The target is the murein DD-endopeptidase MepS/murein LD-carboxypeptidase: MTPEQSKIVLIARSWIGTPYVHQASTKGAGSDCLGLVRGVWRELFGQEPEQVPAYSMDWSEPQGEERMMSAACRHLIEARDGAIEAGDVLLFRMRQGAVAKHVGIVTEAENARFVHAYSGHGVVESRLSLPWAKRLVTRFKFPVEGS

The starting binder is a nanobody, numbered sequentially along its chain: EVQLVESGGGVVQPGGSLRLSCAASGFTVSSAAMYWYRQAAGIERELIASISIQGTTNYVDSVKGRFTISRDNSENTMYLQMNSLRAEDTGLYYCAKNSLYPGWGGRYRRRAKDVWGQGTLVTVSS

This is the structural model for those sequences.
């Protein structure tokens, strides 16, 4: 792991145990999956780049607009090819035809582990099992170096 | 202009305590995320603790419960309180300041390396 990857992993794991709260982003008190990524961003960079994606996130959006994907493309570096790396942000589509609304952060590349806020469980570390891997749309990197 | 100077290292027996200081100049310690790393001989530097701009602290498992990171804005200094020291804690301890800034679009992104101190040696031996 690079020093930058180590920072991301350390911060992401510190959120484990945070209760699931829709549209929240407060370590220990409440978070949803986007709230986790926003929290890691704030601890890395001190502030968020924009506020609109968090306010616009609606799991029942009638138009099927890919708002989470679009926000990720604006602020993260998409990396479709290559092996997963620690610190990568994984984007999932929870069922065929649905808007991609779930994200997680890779903590161990070799063991394919990631941290995410999962409804009914809060922030937990999971393996990228076959069911999760089937749902993977793409991955992103935080803009910490080399870009 | 930006400088970090570590101090407080020394020789201590297992189970002992030390407090390391990271004196900052050229910026305010609360204005950037800051980090403690350690480096044992022949090994790459290991991130062990962080404090965010908001004051949130994080630790790796090997030091959690034994080490406490803090900062004092009036002294412009970050600290690492190390308790229950073990032989494996021996190494050179560095503080670092985060200097990476994302921008609006690629054109405004500023890329810079972290600022590091020179390190302070901690030796835990009987």
């Amino acid at each position: 792991m690079t020093p930058e990857q180590s920072k991301i992993v350390l911060i992401a794991r510190s959120w484990i145990g945070t209760p699931y709260v829709h549209q929240a982003s407060t370590k220990g008190a409440g978070s949803d999956c986007l709230g986790l990524v926003r929290g890691v961003w704030r601890e890395l960079f001190g502030q968020e780049p924009e506020q609109v994606p968090a306010y616009s996130m609606d799991w029942s959006e009638p138009q099927g607009e890919e708002r989470m994907m679009s926000a990720a493309c604006r602020h993260l570096i998409e990396a479709r090819d290559g092996a997963i790396e620690a610190g990568d942000v994984l984007l999932f589509r929870m069922r065929q035809g649905a808007v991609a609304k779930h994200v997680g952060i890779v903590t161990e590349a070799e063991n394919a582990r990631f941290v995410h806020a999962y409804s009914g469980h809060g922030v937990v570390e999971s393996r990228l099992s076959l069911p999760w891997a089937k749902r993977l749309v793409t991955r992103f990197k935080f803009p910490v170096e080399g870009s | 202009e930006v400088q970090l100077v570590e101090s407080g290292g020394g020789v201590v027996q297992p189970g002992g305590s030390l407090r390391l200081s990271c004196a900052a100049s050229g910026f305010t310690v609360s204005s950037a995320a800051m980090y403690w790393y350690r480096q044992a001989a022949g090994i790459e530097r290991e991130l062990i603790a962080s404090i965010s701009i908001q004051g949130t602290t994080n630790y790796v498992d090997s030091v959690k419960g034994r080490f406490t990171i803090s900062r004092d804005n009036s002294e412009n200094t970050m600290y690492l309180q190390m308790n229950s020291l073990r032989a494996e804690d021996t190494g050179l301890y560095y503080c670092a300041k985060n200097s990476l800034y994302p921008g609006w679009g690629g054109r405004y992104r500023r890329r810079a390396k972290d600022v590091w101190g020179q390190g302070t040696l901690v030796t835990v031996s009987s």

All structures and outcomes here are computed rather than measured, so read every effect on binding as a prediction.

Does Asn58→Gln, in the binder's CDR2, strengthen or weaken the predicted complex? The starting design, which is the current lead, cannot be placed reliably on the target, so Asn58 has no assignable partners.

It weakens the predicted complex. Glutamine keeps the amide and extends it by one methylene, but the variant's placement is also uncertain, leaving the loss unexplained.

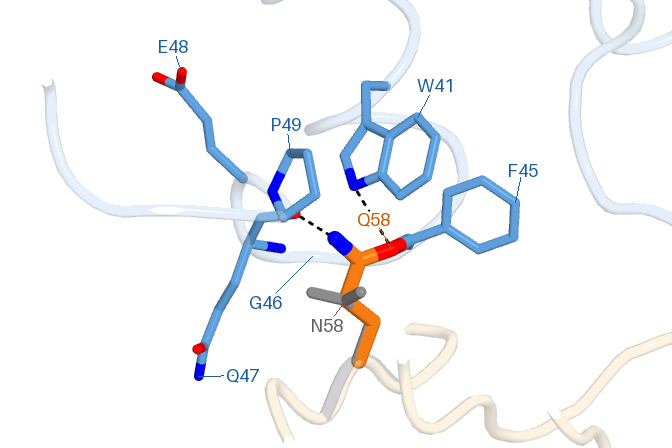
Asn58→Gln in an overlay near target Trp41, Phe45 and Glu48, with the old side chain gray, the new one orange and target residues blue, as in all close-ups. Throughout, dashed lines are the polar contacts of just the one model drawn; some don't hold up in repeat predictions, and the text doesn't count them.

Can you tell whether Thr56→His/Asn58→Tyr improves the binder's predicted affinity? Both positions lie in CDR2, with no dependable contacts in the current lead.

No, predicted affinity drops. Two small polar side chains become rings, and the binder still has no settled position. The added bulk may be unwelcome, but neither edit can be blamed separately.

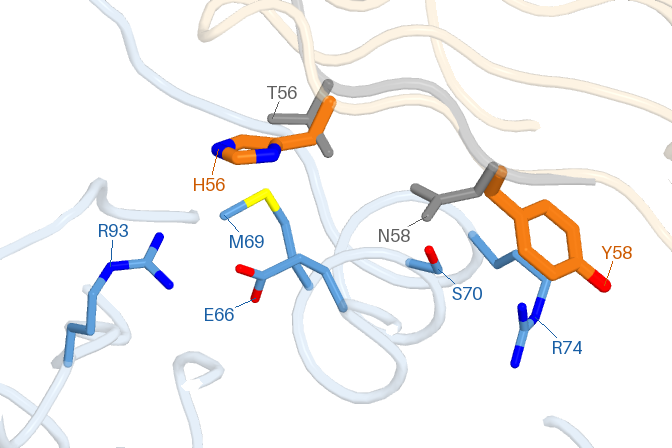
Thr56→His/Asn58→Tyr in an overlay, with target Glu66, Met69, Ser70, Arg74 and Arg93.

Is the modelled interaction likely to be reinforced by Ile53→Val/Tyr59→Pro, at two more CDR2 positions whose partners are undefined?

No, it is predicted to be undermined, and no clear binding mode emerges. Valine trims a single carbon, while proline removes an aromatic ring and a backbone hydrogen-bond donor. Proline is the more drastic chemistry, though this round does not isolate it.

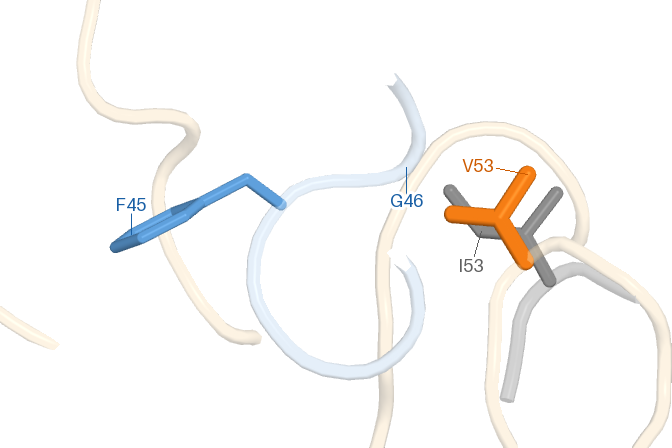
Ile53→Val, with target Phe45 and Gly46.

Could Val29→Ile boost predicted binding? Val29 sits in the binder's CDR1 and has no established target contact.

No, the edit is expected to reduce binding, and the docking remains uncertain. This position often faces into a nanobody's fold, where an extra carbon could disturb the loop, but that is conjecture.

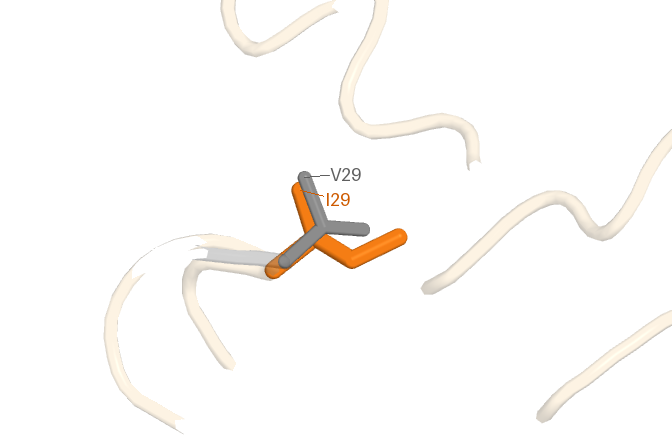
Val29→Ile in an overlay, with no target residue close enough to draw.

Does Tyr35→Thr/Arg111→Lys strengthen or weaken the modelled complex? Neither the binder's CDR1 tyrosine nor its CDR3 arginine has contacts that can be trusted in the current lead.

It weakens the modelled complex. One edit gives up an aromatic ring, and the other keeps a positive charge but loses the guanidinium group. With two changes and no reliable geometry, the cause stays open.

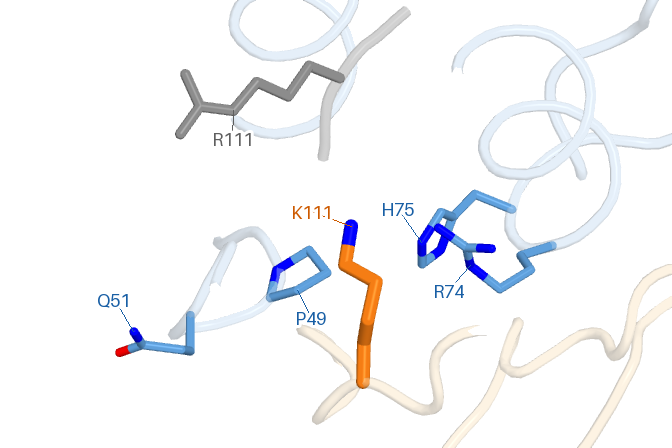
Arg111→Lys in an overlay, with target Pro49, Gln51, Arg74 and His75.

Would you expect Tyr35→Glu, alone at that same unplaced CDR1 position, to improve affinity?

No, computed affinity drops, and the starting design remains the current lead. The variant offers no credible interface to inspect. One possibility is that a flexible, charged side chain substitutes poorly for tyrosine's broad ring.

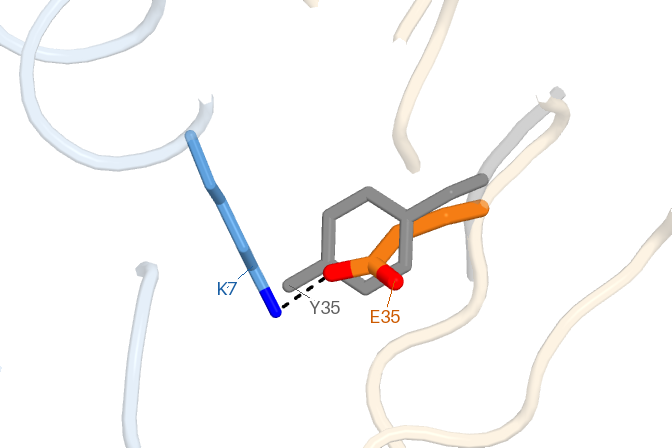
Tyr35→Glu, with target Lys7.

Is the predicted interaction likely to be reinforced by Leu100→Ser? The leucine belongs to the binder's CDR3, and its surroundings in the complex are undetermined.

Yes, it is predicted to be greatly reinforced, and this variant becomes the current lead. The binder now adopts a well-defined position, yet Ser100 makes no persistent contact with the target. The benefit is presumably indirect: replacing a greasy side chain with a small polar one may let CDR3 take a shape that fits.

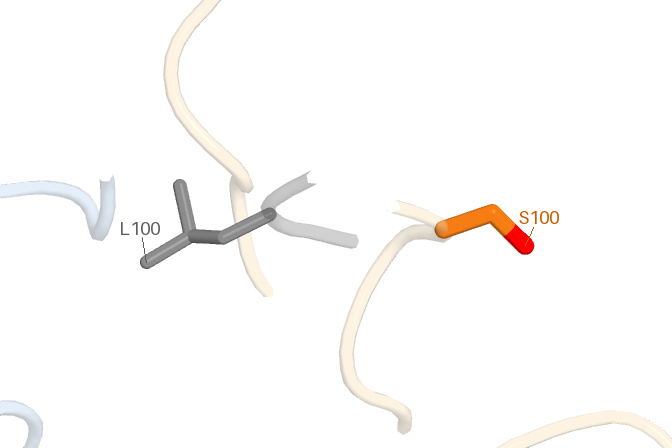
Leu100→Ser in an overlay, with no target residue near enough to show.

Could Ile53→Arg/Arg111→Tyr boost modelled binding? Binder Ile53, in CDR2, rests on target Gly46. Binder Arg111, in CDR3, lies against target loop residues Ile77, Val144 and Ser147 and hydrogen-bonds to the Ser147 backbone.

No, modelled binding is reduced. Arg53 still meets Gly46, and Tyr111 keeps the same packing partners and adds target Pro143, but the hydrogen bond disappears. Losing that bond or the charge at 111 may outweigh the extra packing, although the new charge at 53 could also be responsible.

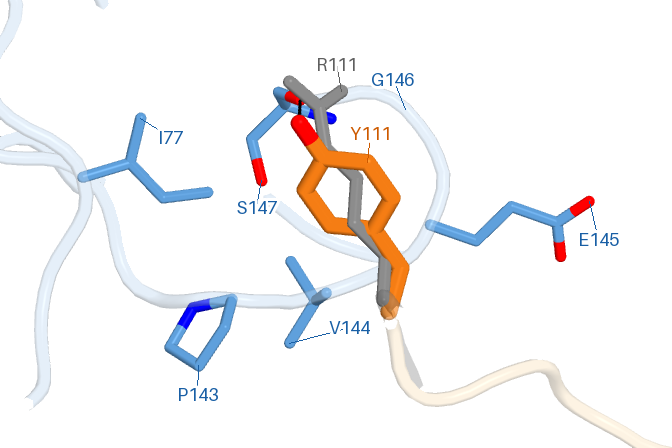
Arg111→Tyr, with target Ile77 and the stretch from Pro143 to Ser147.

Does Gln54→Asp/Asp114→Arg strengthen or weaken the predicted complex? Gln54, in the binder's CDR2, hydrogen-bonds to the backbone of target Gly46. Asp114, in CDR3, forms a salt bridge with target Lys7 while sitting near the similarly charged target Glu4.

It weakens the predicted complex severely, and the binder loses its defined placement. Aspartate cannot donate a side-chain hydrogen bond as glutamine can, and arginine would confront Lys7 with a positive charge. Either edit, or both, could account for the loss.

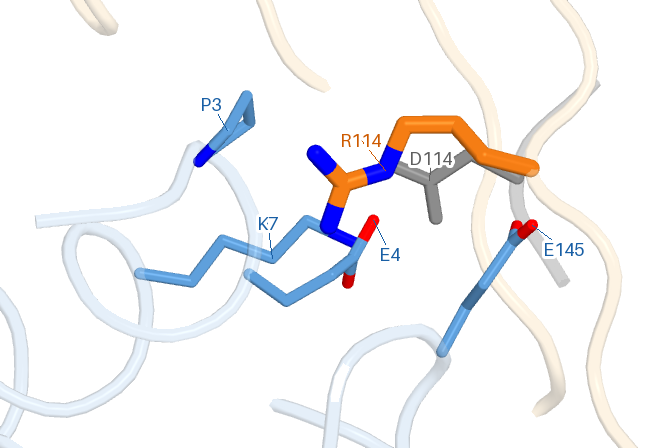
Asp114→Arg overlaid on the earlier pose, with target Pro3, Glu4, Lys7 and Glu145.

Can you say whether the CDR3 pair Trp104→Pro/Asp114→Asn improves predicted affinity? Binder Trp104 only grazes target Arg74, while Asp114 faces both attraction from target Lys7 and repulsion from target Glu4.

Yes, predicted affinity improves, and both edits join Ser100 in the current lead. Neutral Asn114 hydrogen-bonds to Glu4 and Lys7, and its backbone also bonds to Glu4. Pro104 has no lasting target contact. Elsewhere, binder Tyr108 gains packing and a backbone hydrogen bond with target His75, while binder Tyr101 leaves target Trp41, Phe45 and Pro143. Proline may reshape the loop and the amide may ease repulsion, but this round cannot apportion the credit.

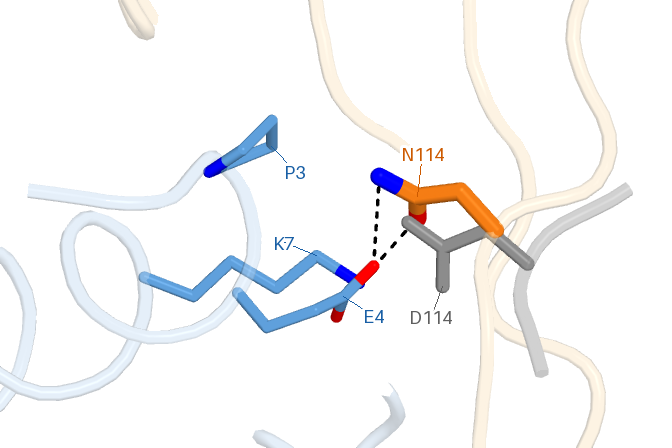
Asp114→Asn, with target Pro3, Glu4 and Lys7.

Is Thr56→Lys likely to reinforce the modelled interaction? This CDR2 threonine sits against Glu43, in a target helix.

No, the modelled interaction is badly undermined, with no dependable binding mode left. Lysine beside glutamate looks attractive on charge alone, but the site may need a compact side chain that fits at close range.

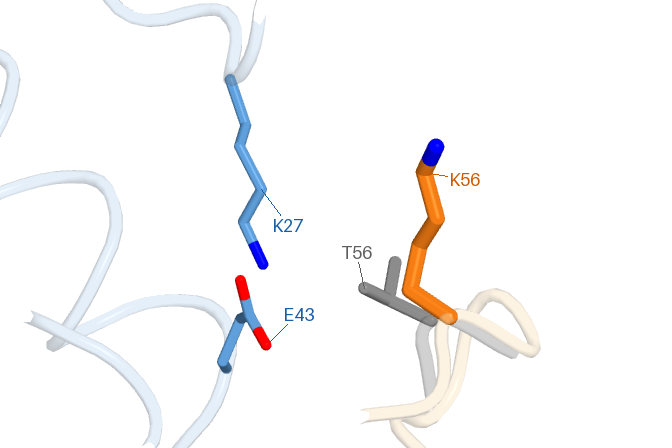
Thr56→Lys overlaid on the earlier pose, with target Lys27 and Glu43.

Could Asn114→Asp boost predicted binding? It restores the CDR3 carboxylate where the amide now hydrogen-bonds to target Glu4 and Lys7.

No, predicted binding stays about level, and the current lead keeps Asn114. Aspartate recovers both the Lys7 salt bridge and the unfavorable closeness to Glu4. Binder Tyr101 returns to target Trp41 and Phe45 and bonds to target His75, while binder Tyr108 and Ala112 lose His75 and Phe45, respectively. Since the two residues at 114 perform similarly, Trp104→Pro probably supplies most of the earlier pair's gain.

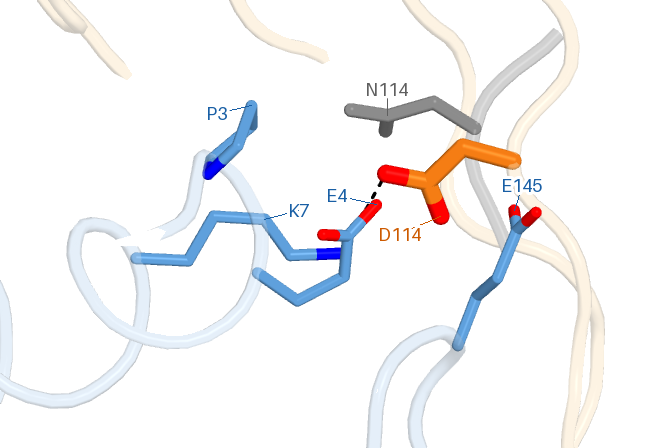
Asn114→Asp, with target Pro3, Glu4, Lys7 and Glu145.

Does Asn98→Glu strengthen or weaken the computed complex? Asn98, near the start of the binder's CDR3, hydrogen-bonds to the backbone of target Leu44.

It weakens the computed complex sharply, and the variant cannot be placed with confidence. Glutamate is longer and cannot donate to a backbone carbonyl, so it probably breaks this bond and puts charge where a small neutral amide fits.

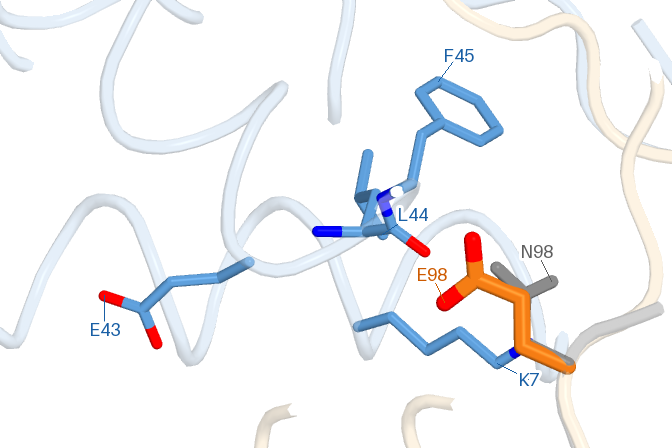
Asn98→Glu overlaid on the earlier pose, with target Lys7, Glu43, Leu44 and Phe45.

Would you expect Ile53→Val on its own to improve affinity? The CDR2 isoleucine leans on Gly46 in a target loop.

No, predicted affinity is essentially steady, and Ile53 stays. Valine still reaches Gly46, suggesting that the extra carbon contributes little. Binder Tyr108 loses its backbone hydrogen bond to target His75 without evident cost.

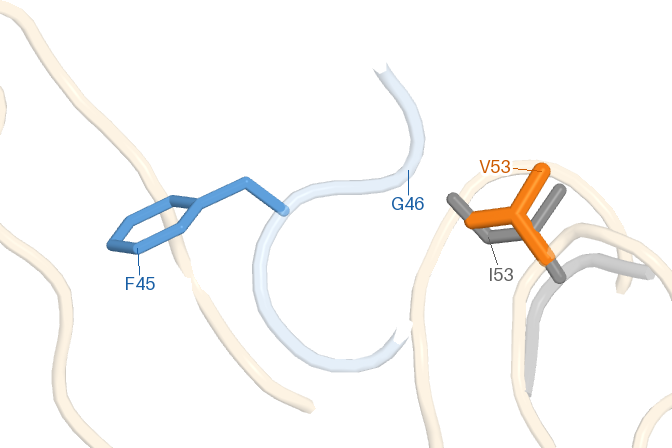
Ile53→Val beside target Phe45 and Gly46.

Is the predicted interaction likely to be reinforced by Arg111→Asn? In the current lead, this CDR3 arginine only brushes target Ile77 and Pro143.

No, it is predicted to be greatly undermined. Asn111 holds no stable target contact. Binder Tyr108 and Arg109 lose their hydrogen bonds to target His75 and the target Cys73 backbone, respectively, and binder Ala112 comes off target Phe45. Arginine's own light contacts hardly explain so large a loss; it may help hold this stretch of CDR3 in position.

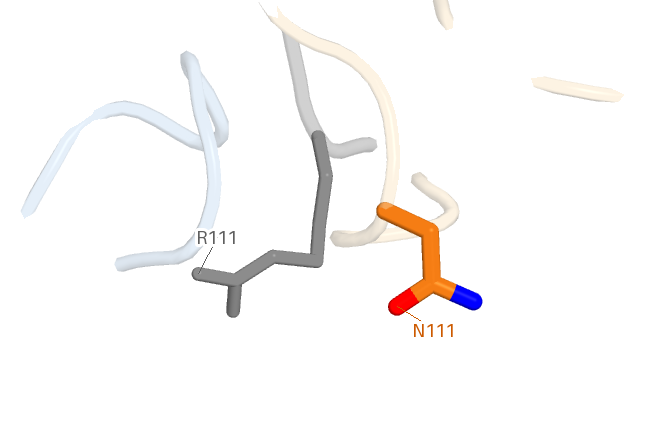
Arg111→Asn in an overlay, with no target residue within drawing range.

Could Tyr35→Gly boost computed binding? The binder's CDR1 tyrosine now lies against Lys7, in the target's N-terminal helix.

No, computed binding falls steeply, and the binder's position becomes uncertain. A tyrosine ring offers a flat surface for lysine's hydrocarbon stem. Glycine removes that surface entirely and may also loosen the backbone.

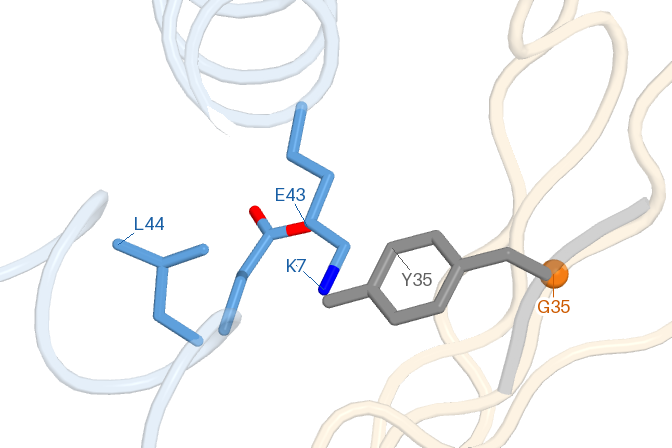
Tyr35→Gly overlaid on the earlier pose, with target Lys7, Glu43 and Leu44.

Does Tyr35→Gln, which replaces the same ring against target Lys7 with a polar amide, strengthen or weaken the predicted complex?

It weakens the predicted complex greatly, again leaving no reliable placement. Together with glycine and the earlier glutamate, this suggests that length and polarity cannot replace the aromatic ring. The paired threonine edit is consistent with that reading.

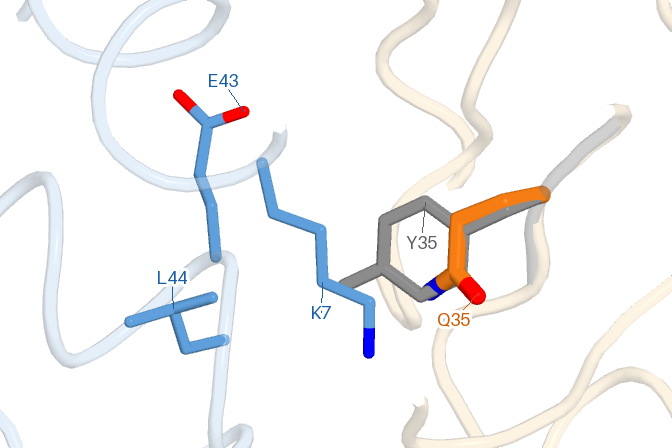
Tyr35→Gln overlaid on the earlier pose, with target Lys7, Glu43 and Leu44.

Can you tell whether Ala112→Leu improves predicted affinity? This CDR3 alanine touches target Phe45 and forms backbone-to-backbone hydrogen bonds with target Pro143 and Glu145.

Yes, predicted affinity improves, and the variant becomes the current lead. Leu112 preserves those contacts and also reaches target Leu44. Binder Arg111 settles against target Pro143 and Val144, although binder Tyr108 lets go of target His75. Leucine probably covers the hydrophobic patch more fully while leaving the backbone pairing intact.

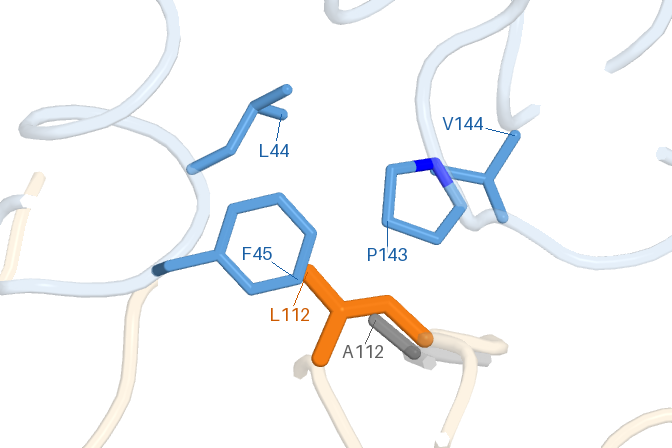
Ala112→Leu, with target Leu44, Phe45, Pro143 and Val144.

The best design of the series carries Leu100→Ser/Trp104→Pro/Ala112→Leu/Asp114→Asn. Its interface is confidently modelled, and it is predicted to bind far better than the start.

Its sequence is: EVQLVESGGGVVQPGGSLRLSCAASGFTVSSAAMYWYRQAAGIERELIASISIQGTTNYVDSVKGRFTISRDNSENTMYLQMNSLRAEDTGLYYCAKNSSYPGPGGRYRRRLKNVWGQGTLVTVSS

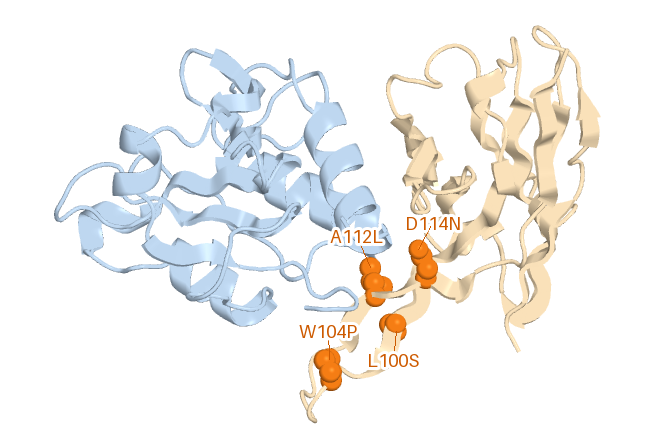
The whole final complex, with the target pale blue, the binder pale orange and side chains that differ from the start as orange spheres.

Against this target, the predictions favor a binder that spans the N-terminal helix, the patch from Glu43 to Gly46 and the C-terminal loop. At the helix, they favor aromatic Tyr35 against target Lys7, with either asparagine or aspartate at binder position 114. The framework adds contacts that no round tests: Tyr37 and Trp116 meet target Pro3, and Leu47 covers target Ser6, Lys7 and Leu10.

At the central patch, the predictions favor hydrophobic Leu112 on target Leu44 and Phe45, a small amide at binder position 98 for the Leu44 backbone, and compact Thr56 beside target Glu43. Binder Gln54 bonds to the target Gly46 backbone, Asn58 bonds to target Ser14, Lys27 and Glu43, and position 53 accepts isoleucine or valine. Along the C-terminal loop, they favor the long side chain of binder Arg111 and backbone pairing through position 112. Binder Ser100, and probably Pro104, appear to help indirectly by shaping CDR3.

The predictions argue against removing the binder's ring at 35, placing lysine at 56 or glutamate at 98, shortening 111 to asparagine, keeping leucine at 100, or combining aspartate at 54 with arginine at 114. An opposite charge nearby on the target is not enough reason to replace a side chain that already fits.